# A nanobody against a bacterial peroxiredoxin

The target is a bacterial peroxiredoxin, or possibly one domain of it. The site combines helical surfaces rich in charged residues with two loops and a short stretch of strand.

Target sequence: MKKTLGIYVTSDRHLEQLMLLCKAARKKDVAVKVFFTHEGTRLCTDLQLKELAGMVDVALCKVGFESLKLDESESVLDSKAYSSQSWHAEMIYDCDRYLTF

Starting nanobody: DVQLVESGGGLVQPGGSLRLSCAASGRSISRDLMGWFRQAPGKEREFVVAITVDGLILDAVSLEGRFTISRDNAKNTVYLQINSLRPEDTAVYYCASPYLLYSGDPDDEDNYNYWGQGTLVTVSS

Co-folded model of the target and the binder:
Amino acid sequence: MKKTLGIYVTSDRHLEQLMLLCKAARKKDVAVKVFFTHEGTRLCTDLQLKELAGMVDVALCKVGFESLKLDESESVLDSKAYSSQSWHAEMIYDCDRYLTF
Amino acid sequence: DVQLVESGGGLVQPGGSLRLSCAASGRSISRDLMGWFRQAPGKEREFVVAITVDGLILDAVSLEGRFTISRDNAKNTVYLQINSLRPEDTAVYYCASPYLLYSGDPDDEDNYNYWGQGTLVTVSS
């Protein structure tokens, strides 16, 4: 049975640690789901996130994105990743482990 | 903002080998996941192989390891080595790069935003 790790990113201060964890989990064939919310949503404009392509499922809080007045044209996330807060609840329910940054 | 140009296609005999190239311009692809897809006549485009930034190779199991991807960042180019060619490998081969994140599935063509125009490989019957 494949294990799933959920990561709730609430801060924009831990990108390097997030990247290292995601890459390590992928090497161990652990499915990873990442949700960006509040200040963590600012990370959606950081080009380093592109290195996670093909490794993790991502979503971000649409309300937080709009509240921070972020520019979608500078985001590295697909429009399908912009999600409601209910996605976070589903992540906790569906995942074997849950971490918060 | 990136252009991808495939080359190296042509007519080959069954059992032969071929090396395809995907040259990128407009920006560096050194930090991109790069993928190869193919589309046979009358069929949907299918995943062949991808290489991640850190060198992990993700290939389609049905292709039995006959397809090898490599990256040369100095030339801003990705290669596809095709070995033991079969008539069913006849297809247009596309190089692709994801720009926007959503799915962790490298065989999901919807993750790939930039596509080359393709290069035709024909394996004689």
């Amino acid at each position: 049975m494949k294990k799933t790790l959920g990561i709730y990113v609430t801060s924009d201060r831990h990108l390097e640690q997030l990247m290292l964890l995601c890459k390590a989990a992928r090497k161990k064939d652990v499915a990873v789901k990442v949700f960006f919310t509040h200040e963590g949503t600012r990370l959606c404009t950081d080009l380093q996130l592109k290195e996670l392509a093909g490794m993790v499922d991502v979503a971000l809080c649409k309300v937080g994105f709009e509240s921070l007045k972020l520019d979608e044209s500078e985001s590295v996330l697909d429009s399908k990743a912009y999600s409601s807060q209910s996605w976070h609840a589903e992540m906790i329910y569906d995942c074997d482990r849950y971490l918060t940054f | 903002d990136v252009q991808l140009v495939e080359s190296g296609g042509g007519l080959v005999q069954p059992g032969g080998s071929l090396r395809l190239s995907c040259a990128a311009s407009g920006r560096s692809i050194s930090r991109d996941l790069m993928g190869w897809f193919r589309q046979a006549p009358g069929k949907e485009r299918e995943f062949v192989v991808a290489i991640t930034v850190d060198g992990l190779i993700l290939d389609a199991v049905s292709l039995e390891g006959r397809f090898t991807i490599s990256r040369d960042n100095a030339k801003n180019t990705v290669y596809l080595q095709i070995n033991s060619l079969r008539p069913e490998d006849t297809a247009v081969y596309y190089c692709a790069s994801p720009y926007l994140l959503y799915s962790g599935d490298p065989d999901d063509e919807d993750n790939y935003n930039y596509w080359g125009q393709g290069t035709l490989v024909t394996v004689s019957s």

Each chain is numbered sequentially, with no antibody numbering scheme. All structures, and the effect of every mutation, are computed rather than measured. Each round mutates the parent, meaning the best nanobody so far. Residues belong to the nanobody unless marked as the target's.

## CDR3 and the target's loops

Round 1 introduces D54N+P98S+L101F. Asp54 in CDR2 and Pro98 in CDR3 only graze the target. Leu101 packs against target Leu49, Leu52, Ala53, Val58 and Leu77, and its backbone hydrogen-bonds to target Val76 and Asp78. The result is a predicted gain and becomes the parent. Phe101 keeps those contacts, Ser98 makes no lasting ones, Asn54 hydrogen-bonds to target Glu51, and the backbones of Arg31 and Tyr99 now bond to target Lys50. The added hydrogen bonds may help, but no single mutation can be credited.

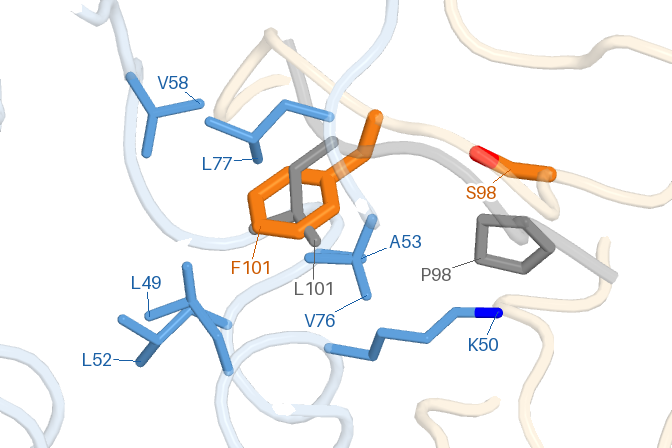
L101F and P98S near target Leu49, Leu52 and Val58, with old side chains gray, new ones orange and target residues blue. The close-ups each come from a single predicted structure, whose polar contacts are dashed; the description keeps to bonds found in a majority of the models.

Round 2 tries Y99D+Y102F. Tyr99 bonds through its backbone to target Lys50, while Tyr102 pairs with the backbone of target Val58 and rests on target Asp78, Lys80 and Ala81. A large predicted loss follows, with no reliable binding geometry. Either the new charge or the missing hydroxyl could be responsible.

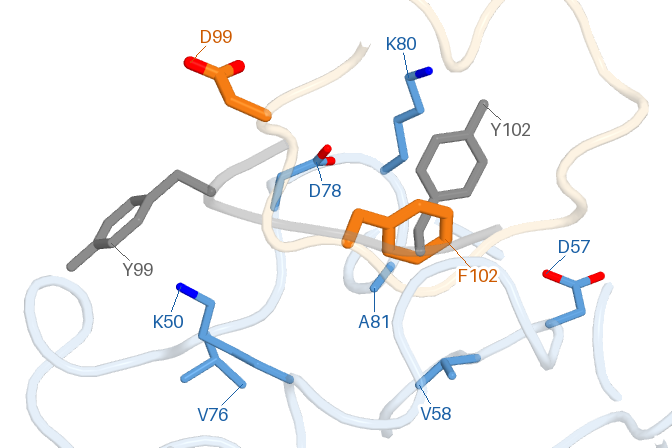
Y99D and Y102F with target Lys50, Val58, Asp78 and Lys80.

In round 3, L58V+G104P alters a marginal CDR2 contact and a glycine whose backbone hydrogen-bonds to target Val56, Asp57 and Arg26. The pair is computed to be highly unfavorable, and the complex is poorly defined. Proline lacks an amide hydrogen and restricts the backbone, making it the likelier cause.

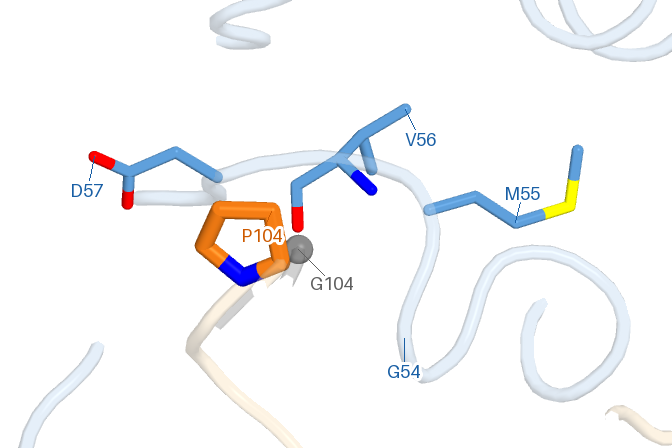
G104P beside target residues Gly54 to Asp57.

Round 4 makes F101L alone, at the ring lying among target Leu49, Leu52, Ala53, Val58 and Leu77. This is a better predicted binder and is carried forward. Leu101 packs on target Leu49, Lys50, Ala53 and Val58 and retains the backbone bonds, although Asp32 loses its salt bridge to target Lys50 and Tyr102 leaves target Asp78. Contacts alone do not explain the gain; a smaller, branched side chain may simply fit this hydrophobic pocket more comfortably.

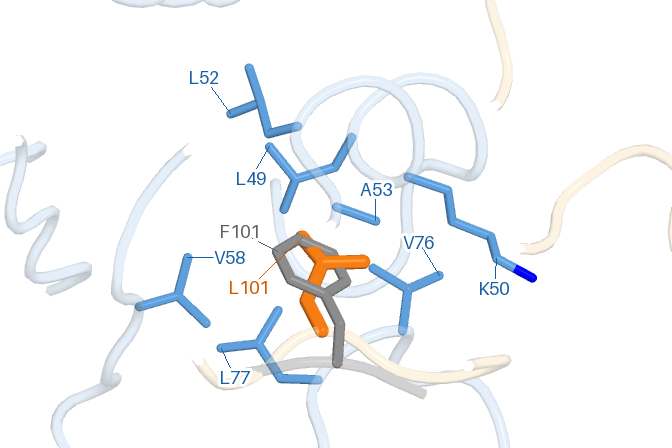
F101L among target Leu49, Lys50, Ala53 and Val58.

## Around target Lys50 and Glu51

Round 5 combines N54H+Y99D. Asn54 hydrogen-bonds to target Glu51, and Tyr99 both packs on and bonds to target Lys50. The variant is a much poorer predicted binder, with no dependable placement. Asp99 is shared with round 2 and so falls under suspicion, though it is never tested alone. A nearby lysine evidently does not guarantee that an acid will suit.

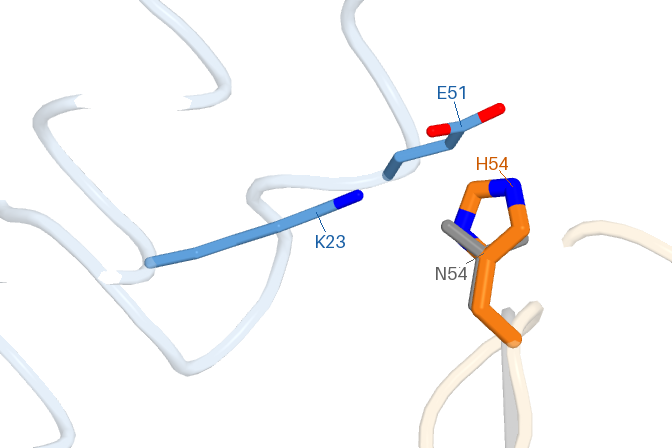
N54H near target Lys23 and Glu51, with the variant overlaid on the parent's pose.

Round 6 brings R31T+Y99R+Y102W. Arg31 of CDR1 and Tyr99 lie against target Lys50, and Tyr102 against target Lys80 and Ala81. The set gives a predicted loss. Thr31 hydrogen-bonds to target Lys50, Arg99 keeps the backbone bond, Trp102 adds contact with target Asp78, and the Asp32 salt bridge returns. However, positions 99 and 101 stop packing on target Lys50. Placing arginine near that lysine may cost something, but the cause is unresolved.

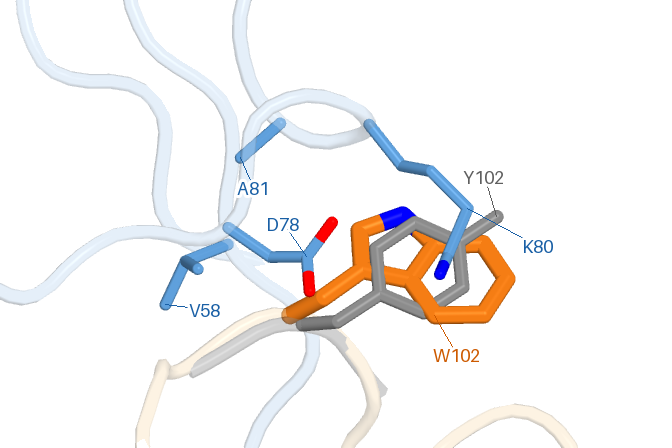
Y102W with target Val58, Asp78, Lys80 and Ala81.

For round 7, the mutations are R31F+G104L+P106L. Arg31 packs on target Lys50, Gly104 bonds to target Val56 and Asp57, and Pro106 brushes target Arg26 and Gly54. The predicted loss is large, and no clear docking mode emerges. A leucine at 104 may crowd the close approach of the backbones, although its companions could contribute.

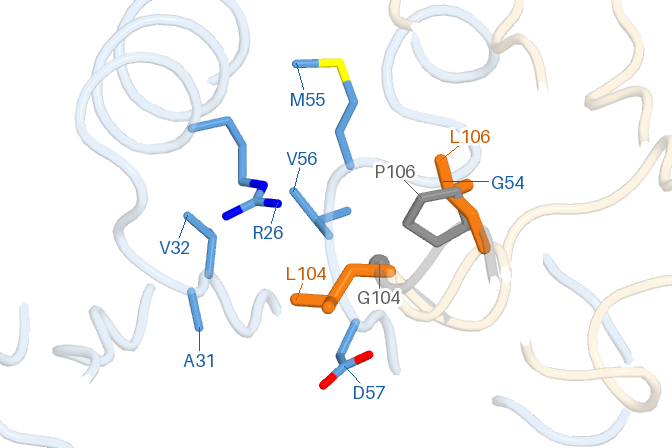
G104L and P106L near target Arg26, Gly54, Val56 and Asp57.

Round 8 applies N54D+S98L, replacing the asparagine bonded to target Glu51 and a serine with no persistent contact. The combination is computed to be favorable and becomes the parent. Asp54 forms a salt bridge with target Lys23, despite sitting near the like charge of target Glu51. Leu98 only skims target Ala53, Val53 gains packing on target Lys50, and Leu101 trades target Val58 for target Leu52. Either the charge pair or a subtle reshaping of CDR3 could underlie the gain.

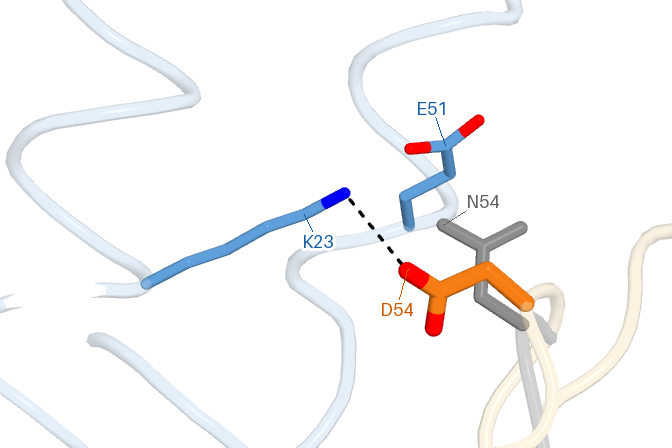
N54D with target Lys23 and Glu51.

## The strand edge, the helix and the pocket

Round 9 rewrites three consecutive residues with Y102R+S103V+G104S. Tyr102 and Gly104 pair with the backbones of target Val58 and Val56, while Ser103 makes only glancing contact. This is a far poorer predicted binder, lacking a trustworthy pose. Arginine might be repelled by target Lys80, and even serine might disturb the backbone geometry at 104.

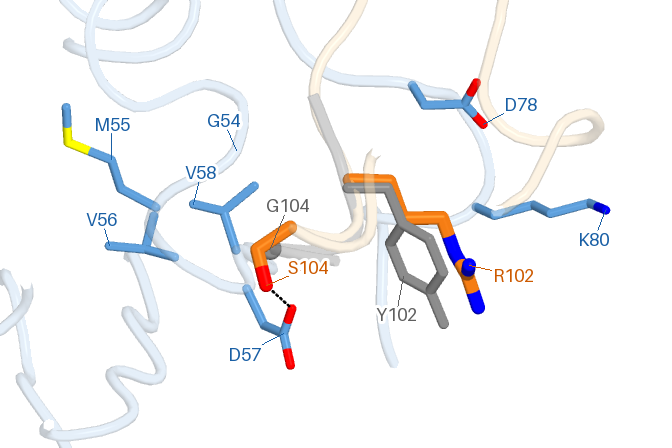
Y102R and G104S with target Val56, Asp57, Val58 and Lys80.

Round 10 tests D54Q alone, changing the acid that pairs with target Lys23 and lies near target Glu51. Predicted binding is essentially unchanged, and the parent keeps Asp54. Gln54 hydrogen-bonds to and packs on target Glu51. Between oppositely charged neighbors, an amide apparently serves about as well as an acid, so the salt bridge seems dispensable.

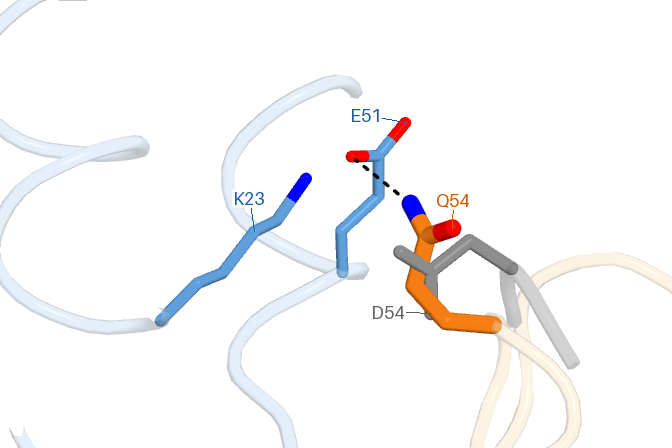
D54Q with target Lys23 and Glu51.

In round 11, D54Y+G104Y replaces both the partner of target Lys23 and the glycine bonded to target Val56 and Asp57. The change is computed to be strongly unfavorable, leaving the nanobody's position uncertain. A ring at 104 plausibly obstructs backbone pairing, but Tyr54 cannot be cleared.

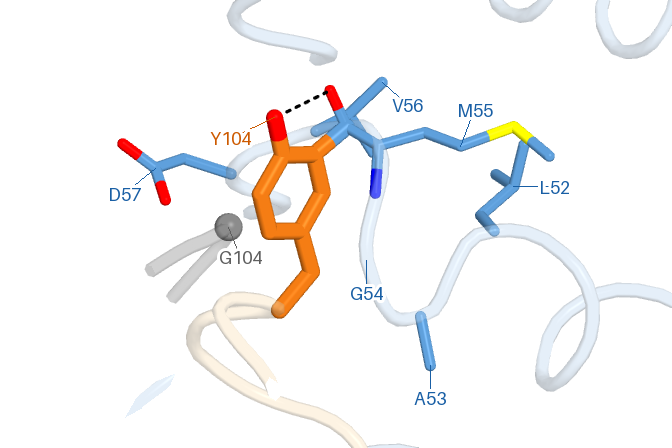
G104Y beside target residues Leu52 to Asp57.

Round 12 makes the single mutation L101Y, where leucine packs on target Leu49, Lys50, Leu52 and Ala53. It brings a large predicted loss and no credible complex. Because phenylalanine is accommodated here in an earlier parent, the hydroxyl is the probable difficulty: it lengthens the side chain and needs a polar partner in largely nonpolar surroundings.

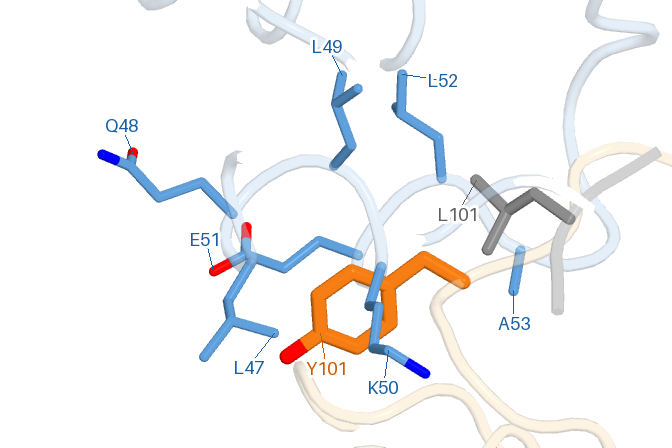
L101Y near target Leu49, Leu52 and Ala53, with the variant overlaid on the parent's pose.

## CDR3 and its flanking contacts

Round 13 introduces V53A+S103V+P106F. Val53 packs on target Lys50 and Glu51, whereas Ser103 and Pro106 lightly touch the region around target Gly54. The variant is a poorer predicted binder. Ala53 retains only target Glu51, and Val103 remains peripheral. Phe106 packs on and backbone-bonds to target Gly54. Tyr99 loses its bond to target Lys50, which now lies near both Asp32 and the like-charged Arg27. Disruption around that lysine may outweigh the new contacts.

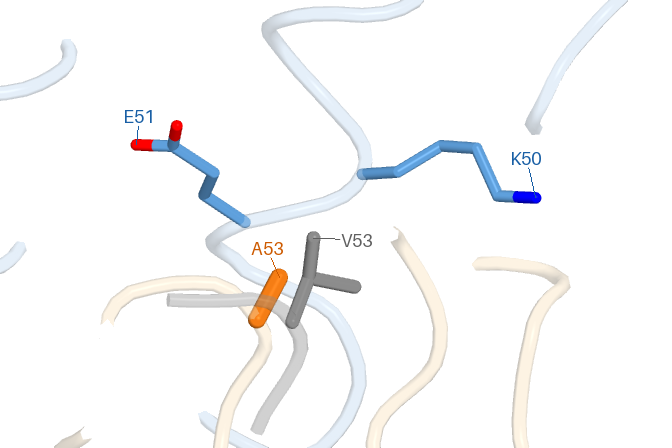
V53A with target Lys50 and Glu51.

Round 14 tries L100V+D105N+P106L. Leu100 spans target Val76, Leu77 and Asp78, Asp105 has no stable partner, and Pro106 grazes target Gly54. A predicted loss results. Val100 reaches only target Asp78, Asn105 just meets target Asp57, and Leu106 packs on target Gly54. Despite some added contacts from CDR1 and CDR2, the shorter reach at 100 is a plausible cost.

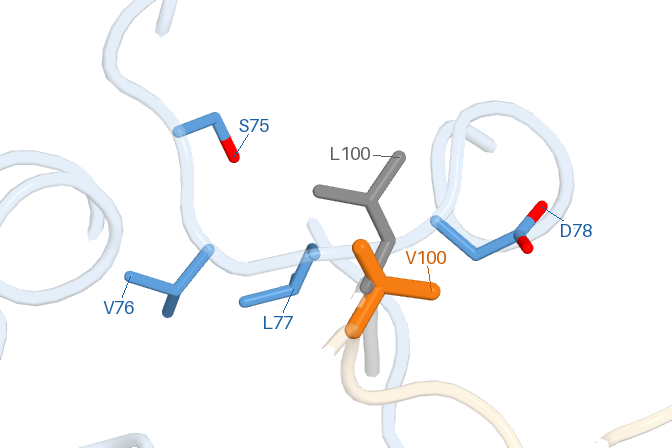
L100V against target residues Ser75 to Asp78.

Round 15 applies L100Q+L101R+G104S to the leucine covering target Val76 to Asp78, the pocket leucine, and the glycine bonded to target Val56. Together they are computed to be very unfavorable, and no convincing arrangement is found. Burying a charge at 101 is probably costly, but all three mutations alter central contacts.

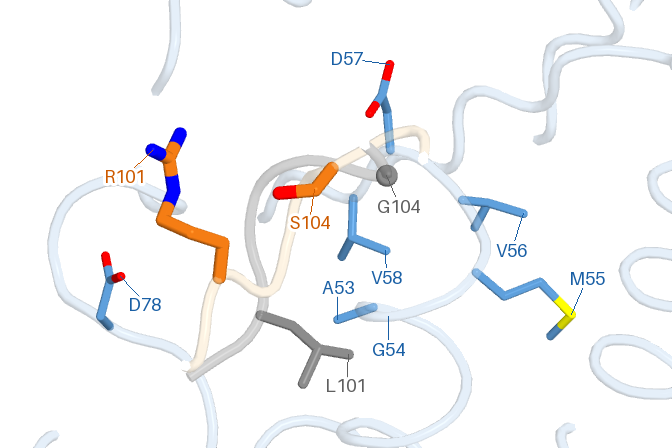
L101R and G104S with target Ala53, Val56, Val58 and Asp78.

Round 16 pairs L101H+Y102W, changing the leucine beside target Leu49 and Leu52 and the tyrosine on target Lys80 and Ala81. The predicted loss is severe, with the binding mode left undetermined. Trp102 is compatible with a defined complex in round 6, which points toward the polar His101 as the greater problem.

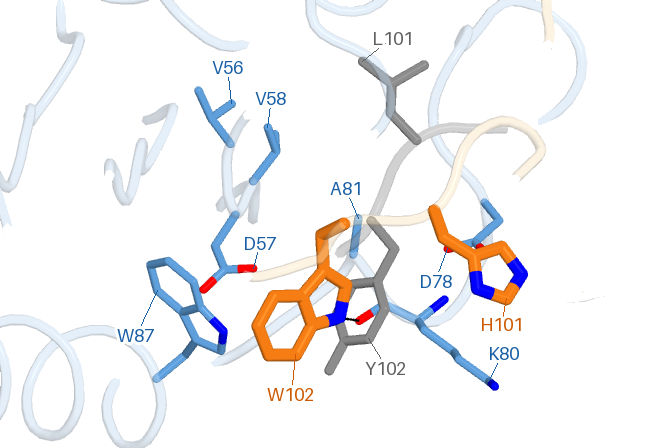
L101H and Y102W with target Val58, Asp78, Lys80 and Trp87.

## CDR2 and CDR3 across the site

Round 17 introduces L56W+Y99Q+P106T. Leu56 and Pro106 make faint contact with target Met55 and Gly54, respectively, and Tyr99 packs on and bonds to target Lys50. The set yields a predicted gain and becomes the parent. Trp56 lies against target Arg26 and Lys27, whose long, positively charged side chains suit an aromatic face. Gln99 preserves the backbone bond, and Thr106 packs on target Gly54. Asp54 adds a salt bridge to target Arg26, and Asp32 regains one to target Lys50. Broader coverage of the basic helix may explain the gain, though no mutation is isolated.

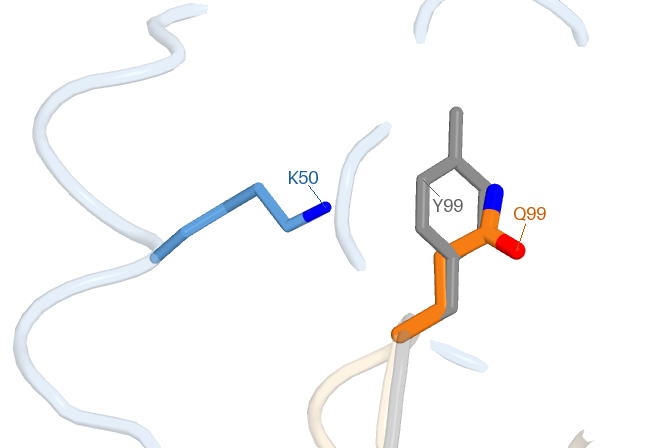
Y99Q beside target Lys50.

Round 18 makes L100G+G104E, at the leucine on target Val76 to Asp78 and the glycine bonded to target Val56 and Asp57. This is a much poorer predicted binder, without a well-defined interface. Gly100 has no side chain to pack, and Glu104 would bring bulk and like charge toward target Asp57; either could suffice.

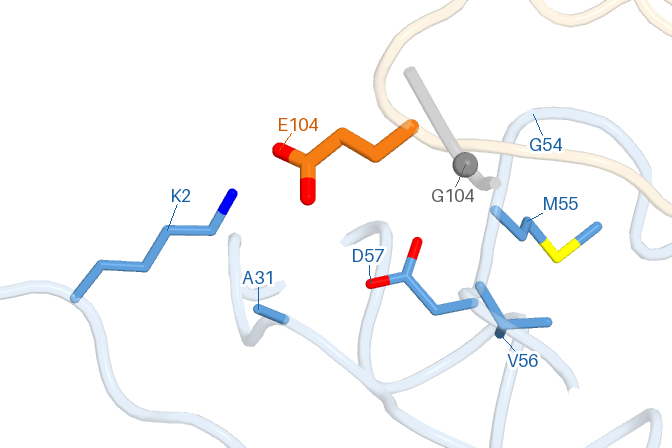
G104E near target Val56 and Asp57, with the variant overlaid on the parent's pose.

Round 19 combines D54Y+L100V+G104H. Asp54 bridges target Lys23 and Arg26, Leu100 covers target Val76 to Asp78, and Gly104 bonds to target Val56 and Asp57. The outcome is a large predicted loss, and the docking is unreliable. Val100 permits a defined complex in round 14, so lost salt bridges or crowding at 104 are stronger suspects.

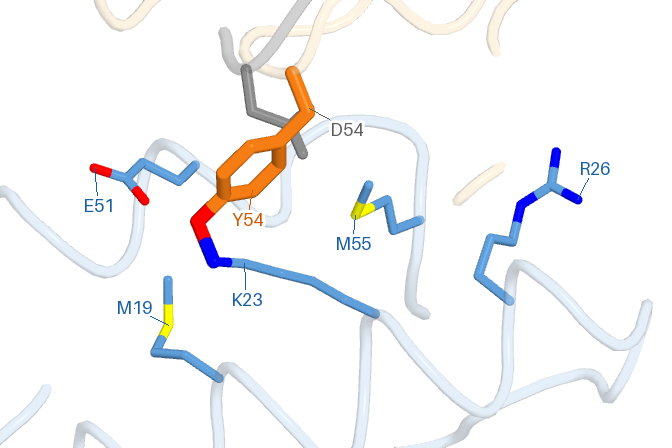
D54Y near target Lys23, Arg26 and Glu51.

## What the target asks of a binder

The best design comes from round 17 and differs from the start by L56W+P98L+Y99Q+P106T. It is a far better predicted binder, with a confidently modelled interface.

Final nanobody: DVQLVESGGGLVQPGGSLRLSCAASGRSISRDLMGWFRQAPGKEREFVVAITVDGWILDAVSLEGRFTISRDNAKNTVYLQINSLRPEDTAVYYCASLQLLYSGDTDDEDNYNYWGQGTLVTVSS

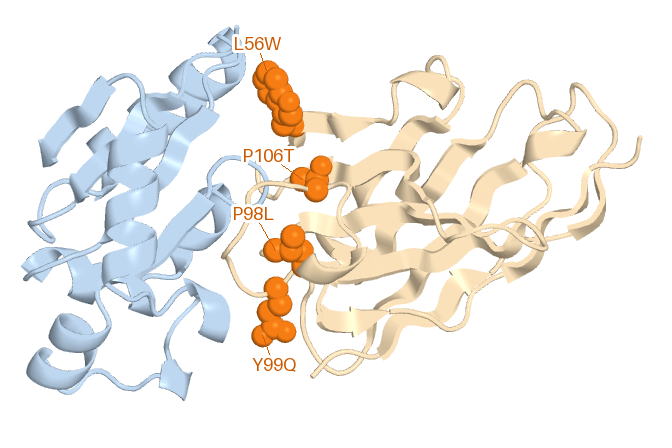
The final complex, with the target pale blue, the nanobody pale orange and side chains that differ from the start as orange spheres.

The predictions favor a CDR3 that combines backbone hydrogen bonding with nonpolar packing. Leucine at 100 covers target Val76 to Asp78, and leucine at 101 fills the pocket by target Leu49, Leu52 and Ala53, where it outperforms phenylalanine. Tyr102 and Gly104 pair with the backbones of target Val58 and Val56. Every variant replacing Gly104 shows a large predicted loss, although each carries other mutations too.

Around this core, the predictions favor aspartate or glutamine at 54. They also favor Trp56 against target Arg26 and Lys27, Gln99 by target Lys50 and Thr106 on target Gly54, though only as a group. They disfavor tyrosine at 101 and, on the evidence of combined mutations, other polar or charged residues there, aspartate at 99, a shortened side chain at 100, and any side chain at 104.